The target is ribosomal RNA large subunit methyltransferase H from Prochlorococcus marinus.

Target sequence: MLQSNRLAIYAIGKIKKLWIRDGINQYKKRMPELIINELKTFNLNNLRSNNNIIICLSEEGKQFNSVELCSLLLNFKNKKINFLIGDTDGVSSDIKEKSDLVLSLSPLTFPHELARLILIEQIYRAISISNNSPYHRS

Starting nanobody, numbered sequentially rather than by an antibody scheme: EVQLQASGGGLVQPGGSLRLSCAASGISVRNSLISWYRQAPGKQREVVATIFLKGNTHYQDSVEGRFTISRDMAKNTVYLQMNSLKPEDTAVYFCNAHDMSGRILEYWGQGTQVTVSS

In silico complex, binder last:
Amino acid sequence: MLQSNRLAIYAIGKIKKLWIRDGINQYKKRMPELIINELKTFNLNNLRSNNNIIICLSEEGKQFNSVELCSLLLNFKNKKINFLIGDTDGVSSDIKEKSDLVLSLSPLTFPHELARLILIEQIYRAISISNNSPYHRS
Amino acid sequence: EVQLQASGGGLVQPGGSLRLSCAASGISVRNSLISWYRQAPGKQREVVATIFLKGNTHYQDSVEGRFTISRDMAKNTVYLQMNSLKPEDTAVYFCNAHDMSGRILEYWGQGTQVTVSS
Repeated sequence: MLQSNRLAIYAIGKIKKLWIRDGINQYKKRMPELIINELKTFNLNNLRSNNNIIICLSEEGKQFNSVELCSLLLNFKNKKINFLIGDTDGVSSDIKEKSDLVLSLSPLTFPHELARLILIEQIYRAISISNNSPYHRS
Repeated sequence: EVQLQASGGGLVQPGGSLRLSCAASGISVRNSLISWYRQAPGKQREVVATIFLKGNTHYQDSVEGRFTISRDMAKNTVYLQMNSLKPEDTAVYFCNAHDMSGRILEYWGQGTQVTVSS
């Protein structure tokens, strides 16, 4: 079973759009142990350890559906999983190189604030799939 | 058809070594995230080592420094070199792959028994 206490989102910049912030807060309430940290820049030395998996989000990353994401995250359930998501300019090539995985949320391009909301929703969906919860319907 | 053939298990004394092999067909190890799992009697299956598409590796704390995951692209095979084996390492070992050449698809190999006893 996938548990939120091993998951974190590290994001560059603050959410300015109120409706997106409200949406993120709705999912955060359902995952109170999920860490969400807003940063000015990434410092991988602080985020990397032998117990951490670093997954960065990029349009260049490997695509997945929700069941595939759940299966992938369950592969690392004994480790902390740190999702890195950039601002409007995305993550740097240095961050992509140093990450364990580079994933893409969609073949579509999203504004960075919407992408952050999509990420937290997909994390919640992966947890729900792992718990056989009715939130995921197919 | 995708197959993952795990082999190389056996009986070994404490402090000994074994090398497990996971030969893949139908998928490429170059384009796959590959893990070794183990399951001891009465325990849940747990990840032991993972090799990522870029070749970087991660290990369970209890095996770090003793086990090494590696791959051979020409043979399309992933290995787990297990050194300084302890009775606690006794388990059925399985290889697992997430093929990432298209949509991410998960495959499991059959297990190979590793027994560490004096």

All structures and outcomes here are computed rather than measured, with each effect judged by comparing predicted interfaces.

## Variant 1: H98F and M100F

Both substitutions put phenylalanine into the binder's CDR3. The starting design has no reliable pose, so the old residues have no contacts to describe.

Predicted binding is much stronger, and this becomes the best design so far. F98 lies against target helix residues S71, L72 and N75. F100 packs against target K62, L72 and L101, and its backbone hydrogen bonds to K62. The rings probably anchor the loop by burying nonpolar surface around L72, though their contributions cannot be separated.

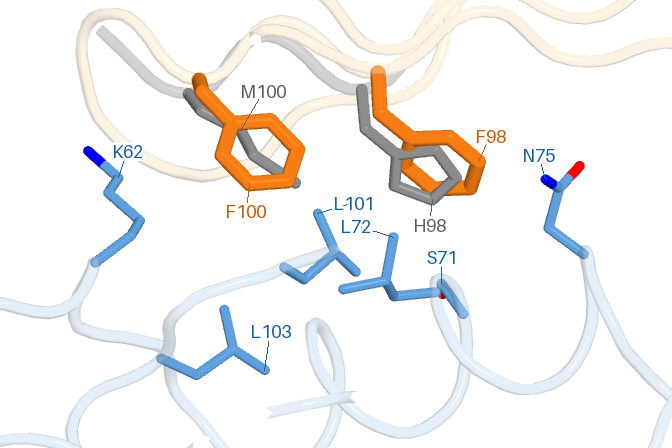
H98F and M100F near target K62, S71, L72, N75 and L101, with old side chains gray, new ones orange and target residues blue. These views use one predicted model apiece and draw its polar contacts as dashes; the text counts only contacts that most of the models share.

## Variant 2: F52Y, K54R, Y59H and R103W

In CDR2, F52 rests on target F76, D100 and L101, K54 hydrogen bonds to the target backbone at K96 and S99, and the Y59 backbone bonds to target N50 and K79. In CDR3, R103 forms a salt bridge with target E68.

The variant scores far below the best design so far and has no dependable pose. A hydroxyl at 52 or a bulkier cation at 54 may fit poorly, but any of the substitutions could be responsible.

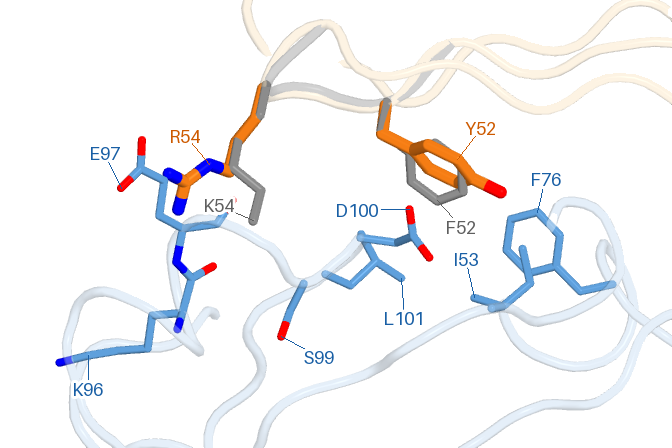
F52Y and K54R laid onto the earlier pose, near target F76, K96, S99, D100 and L101.

## Variant 3: F52I and H58S

Binder F52 covers target F76, D100 and L101. H58 packs against target N50, I53 and D100, hydrogen bonding to D100 and the N50 backbone.

Computed binding goes down. I52 no longer reaches target L101, and S58 touches only target K79. Binder Y59 and E64 also lose their hydrogen bonds, despite some new packing elsewhere. The smaller side chains probably leave this patch underfilled.

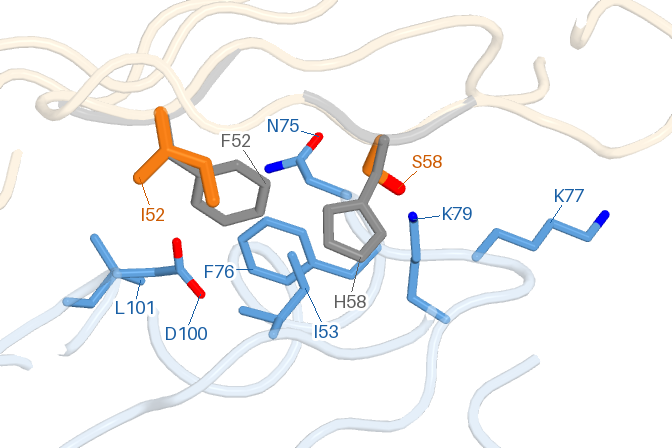
F52I and H58S, with the old binder laid onto the new pose, near target I53, F76, K79, D100 and L101.

## Variant 4: K54R and F98Y

Binder K54 bonds to the target backbone at K96 and S99, while F98 sits against target S71, L72 and N75.

The modelled interaction gets much weaker, and no reliable pose emerges. Both variants containing K54R have now lost the pose, suggesting that a broad guanidinium replaces lysine's compact tip poorly. The added hydroxyl at 98 is an equally possible cause here.

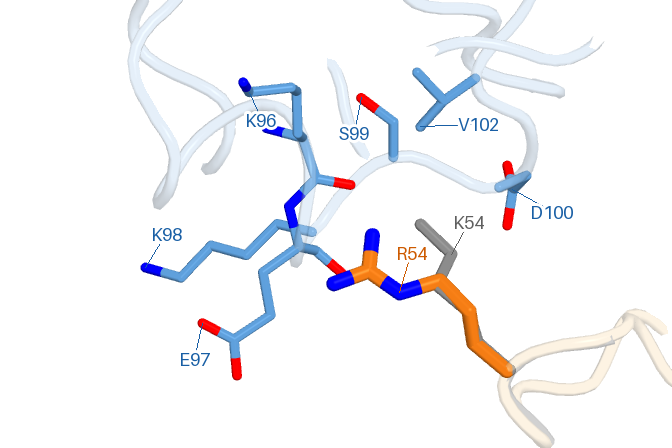
K54R laid onto the earlier pose, near target K96, E97, S99 and D100.

## Variant 5: I34T, F52M, N56R and H58L

Binder I34 has no lasting target contact. F52 packs on target F76, D100 and L101, N56 hydrogen bonds to target D100, and H58 contacts target N50, I53 and D100.

Computed binding goes up, and all four substitutions are carried forward. R56 forms a salt bridge with target D100 and bonds to the target backbone at S49, N50 and N52, although it sits near the like charge of target R48. L58 packs against target I53 and F76, M52 keeps the old ring's partners, and T34 makes no steady contact.

Binder Y59 and E64 lose their bonds to target N50, and T50 leaves target F76. Plausibly, arginine takes over the polar work while leucine suits the hydrophobic patch.

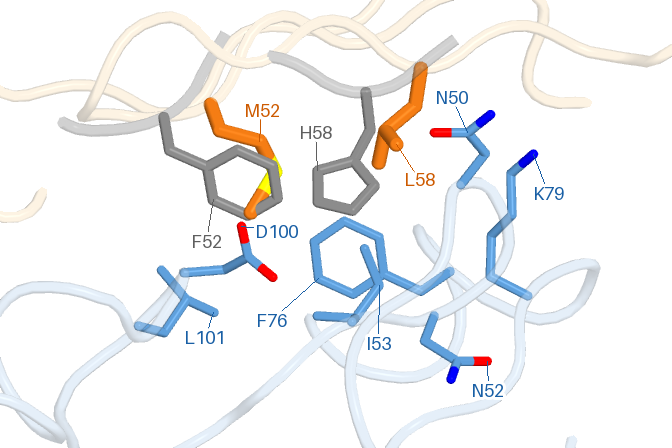
F52M and H58L near target N50, I53, F76, D100 and L101.

## Variant 6: L58R, Y59F, F100V and I104V

Binder L58 packs on target I53 and F76, and the Y59 backbone bonds to target K79. F100 contacts target K62, L72 and L101, while I104 leans on K62.

Predicted binding is far weaker, with no convincing pose left. Placing a charge on the hydrophobic patch and removing the ring at 100 are both plausible causes, but neither is tested alone.

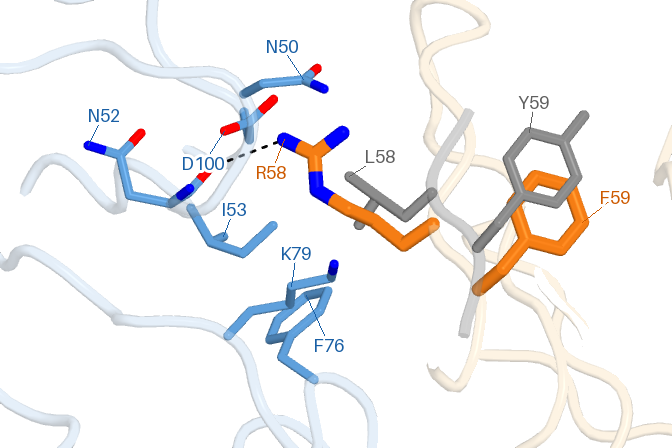
L58R and Y59F near target N50, I53, F76, K79 and D100.

## Variant 7: R103Y and L105R

Binder R103 packs against target E68 and forms a salt bridge with it. L105 only grazes the same glutamate.

The modelled interaction gets stronger, making this the best design so far. Y103 packs on target Q63 and F64 and hydrogen bonds to the target backbone at F64 and N65. Binder I104 gains packing on Q63 and F64, while F98 loses touch with target N75. R105 still only grazes E68.

The contacts point to tyrosine, although the pair is not separated. A ring that both packs and bonds to this loop may be worth more than an exposed salt bridge.

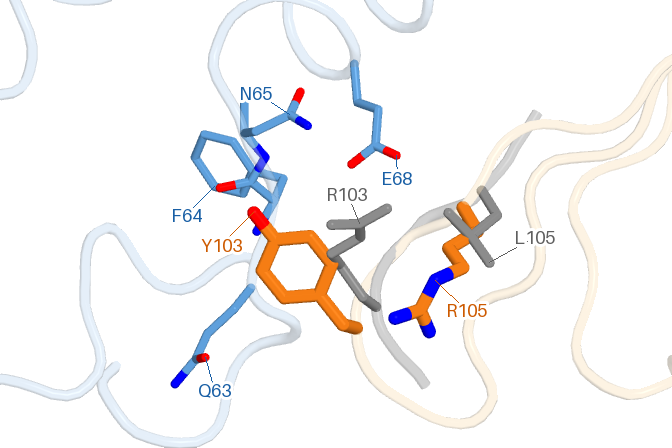
R103Y and L105R near target Q63, F64, N65 and E68.

## Variant 8: S35Q and F98Y

Binder S35 hydrogen bonds to target N75, and F98 packs on target S71 and L72.

Computed binding drops sharply. Y98 adds hydrogen bonds to target S71 and N75, but Q35 merely packs against N75. Binder T50 loses its bond to N75, R56 its bond to the target N50 backbone, and L58 its contact with target F76. Extra bulk around N75 may displace CDR2, costing more than the new bonds provide.

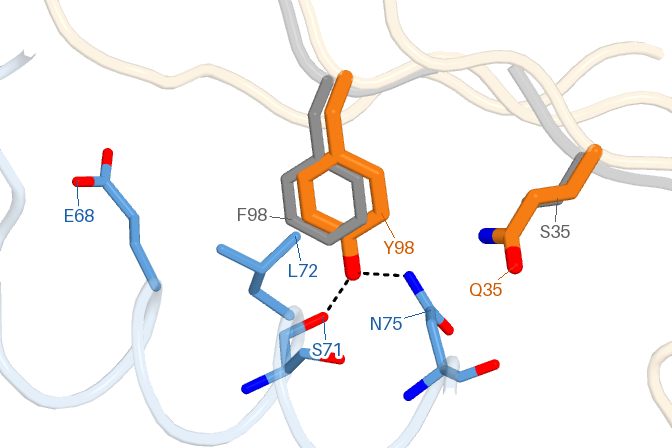
S35Q and F98Y near target S71, L72 and N75.

## Variant 9: L33I, T50L, K54H and S101E

Binder L33 packs on target F76, and T50 hydrogen bonds to target N75. K54 bonds to the target backbone at K96, E97 and S99, while S101 brushes target K62.

This variant scores well below the best design so far. I33 shifts to target L101, L50 packs on N75 and F76 without a hydrogen bond, and neither H54 nor E101 holds a contact. Binder L58, F100 and I104 each lose some packing. Histidine probably lacks the reach and charge that let lysine engage backbone carbonyls, though the other substitutions may matter as much.

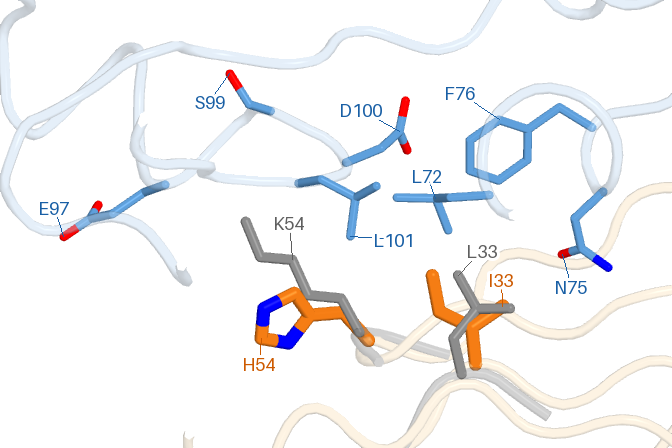
L33I and K54H near target F76, E97, S99, D100 and L101.

## Variant 10: T50Y and L53V

Binder T50 hydrogen bonds to target N75, whereas L53 makes only glancing contact with target L101.

Predicted binding is much weaker. V53 remains peripheral, and Y50 packs on target N75, F76 and K79 and bonds to the N75 backbone. However, binder L58 leaves F76, R56 loses its bond to the target N50 backbone, and E106 loses its bond to target S71. The large ring seems to gain contacts at the expense of the surrounding fit.

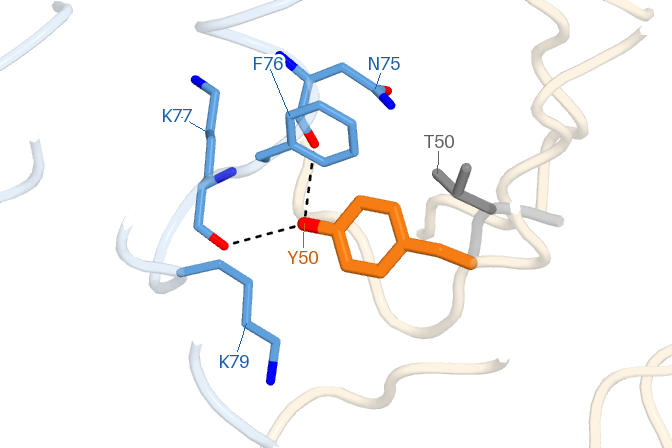
T50Y near target N75, F76, K77 and K79.

## Variant 11: K54D, R56T, S101D and E106Q

Binder K54 and R56 both bond to the target backbone, and R56 also pairs with target D100. S101 skims target K62, and E106 hydrogen bonds to target S71.

The modelled interaction weakens greatly, and the pose becomes unreliable. A likely reason is that CDR2 loses its positive charges and gains an aspartate facing carbonyl oxygens near D100. The CDR3 substitutions may also contribute.

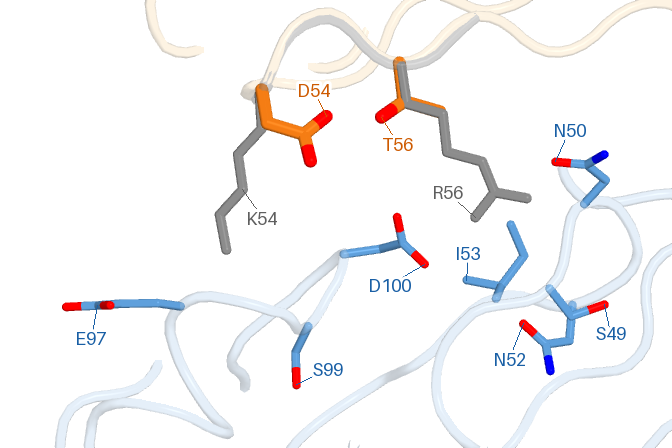
K54D and R56T laid onto the earlier pose, near target S49, N50, N52, E97, S99 and D100.

## Variant 12: F100N and I104V

Binder F100 packs on target K62, L72 and L101, with its backbone bonded to K62. I104 lies along target K62, Q63 and F64 and shares a backbone hydrogen bond with Q63.

Computed binding goes down. V104 preserves the isoleucine's contacts, but N100 retains only packing on K62, and binder M52 loses target L101. The loss probably comes from position 100, where a small amide cannot cover the target's leucines.

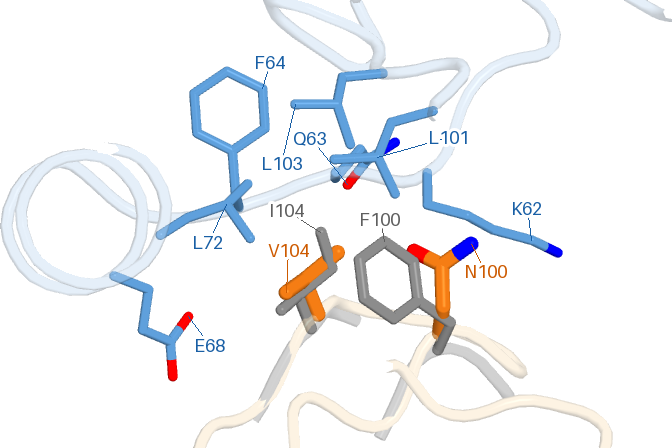
F100N and I104V near target K62, Q63, F64, L72 and L101.

## Variant 13: S35R and R105Y

Binder S35 hydrogen bonds to target N75, and R105 lies at the edge of target E68.

The design scores far below the best design so far. Y105 has no steady contact, while R35 packs on N75 and bonds to its side chain and backbone. Despite gains elsewhere, binder T50 loses its bond to N75, M52 leaves target L101, and R56 loses the target N50 backbone. As with glutamine, a long side chain at 35 may crowd the interface even while making sensible contacts.

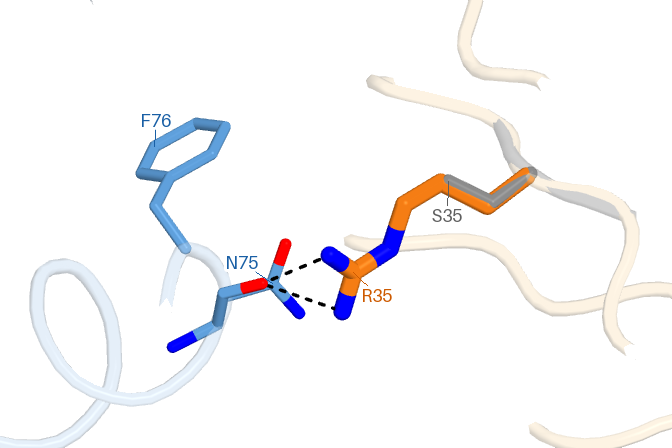
S35R, with the old binder laid onto the new pose, near target N75 and F76.

## Variant 14: L33D and L58F

Both binder leucines pack on target F76, and L58 also touches target I53.

Predicted binding falls steeply. D33 only skims target L72, F76 and L101, and F58 packs on I53 and target K79 instead of F76. Binder F100 leaves L72, and T50 and R56 lose hydrogen bonds. A carboxylate beside nonpolar residues is probably costly, and the ring may be too large for leucine's place.

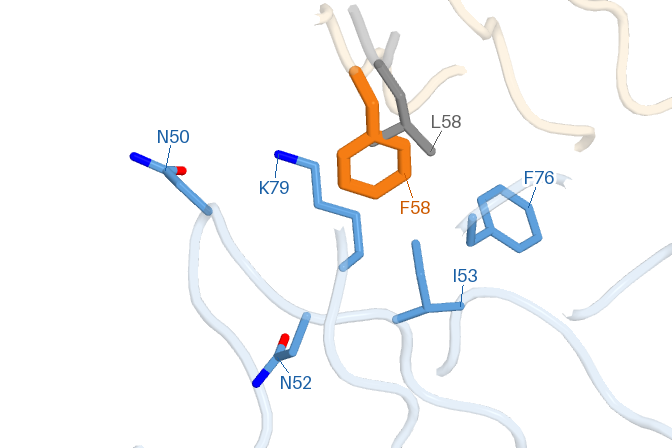
L58F near target I53, F76 and K79.

## Variant 15: S28T and G102D

Binder S28 has no persistent target contact, and G102 just brushes target K62.

Computed binding is essentially unchanged, and the substitutions are not kept. T28 still makes no steady contact, and D102 forms no salt bridge with K62. Both positions appear peripheral, and an opposite charge nearby does not guarantee a useful pair.

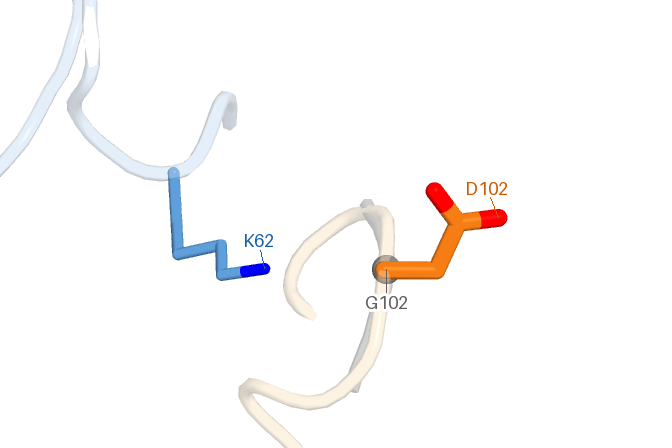
G102D near target K62.

## Variant 16: F98Q and S101R

Binder F98 rests on target S71 and L72, while S101 lightly touches target K62.

The modelled interaction gets much weaker. Q98 still touches L72 and bonds to the S71 backbone, while R101 holds no contact. Binder T50 shifts its bond from the side chain of target N75 to the backbone. These modest changes do not fully explain the drop, though glutamine presumably buries less nonpolar surface than phenylalanine.

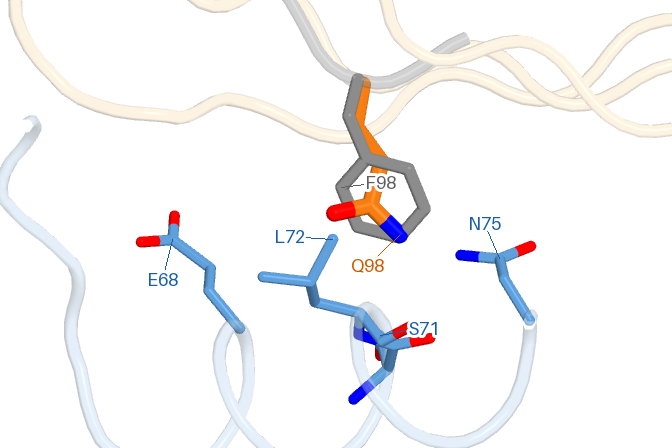
F98Q near target E68, S71, L72 and N75.

## The final design and what the target favors

The best design overall is variant 7, which carries I34T, F52M, N56R, H58L, H98F, M100F, R103Y and L105R. It has a confidently modelled interface and far stronger predicted binding than the start.

Final sequence: EVQLQASGGGLVQPGGSLRLSCAASGISVRNSLTSWYRQAPGKQREVVATIMLKGRTLYQDSVEGRFTISRDMAKNTVYLQMNSLKPEDTAVYFCNAFDFSGYIREYWGQGTQVTVSS

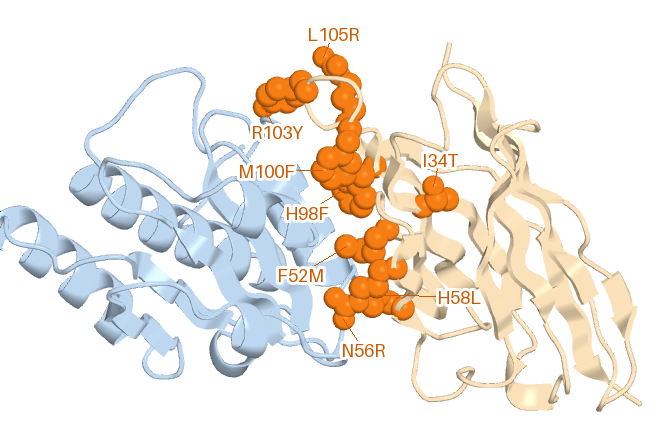
The final complex, with the target pale blue, the binder pale orange and side chains that differ from the start as orange spheres.

The predictions favor a hydrophobic core over target I53, L72, F76 and L101. The binder supplies it with phenylalanines at 98 and 100, leucines at 33 and 58, and methionine at 52. Target N75 is best met by small hydroxyl side chains at binder 35 and 50, alongside a hydrogen bond from framework Y37.

At one edge, the predictions favor binder K54 and R56, which bond to the target backbone, with R56 also pairing with target D100. At the other, binder Y103 and I104 lie along the target loop from K62 to N65, and E106 bonds to target S71.

The modelled results argue against bulk at binder 35 and 50, polar or charged groups in the core, and replacing K54, even with arginine. Because substitutions came in groups, these preferences are inferences, but added local contacts repeatedly accompany weaker predicted binding when the surrounding fit is disturbed.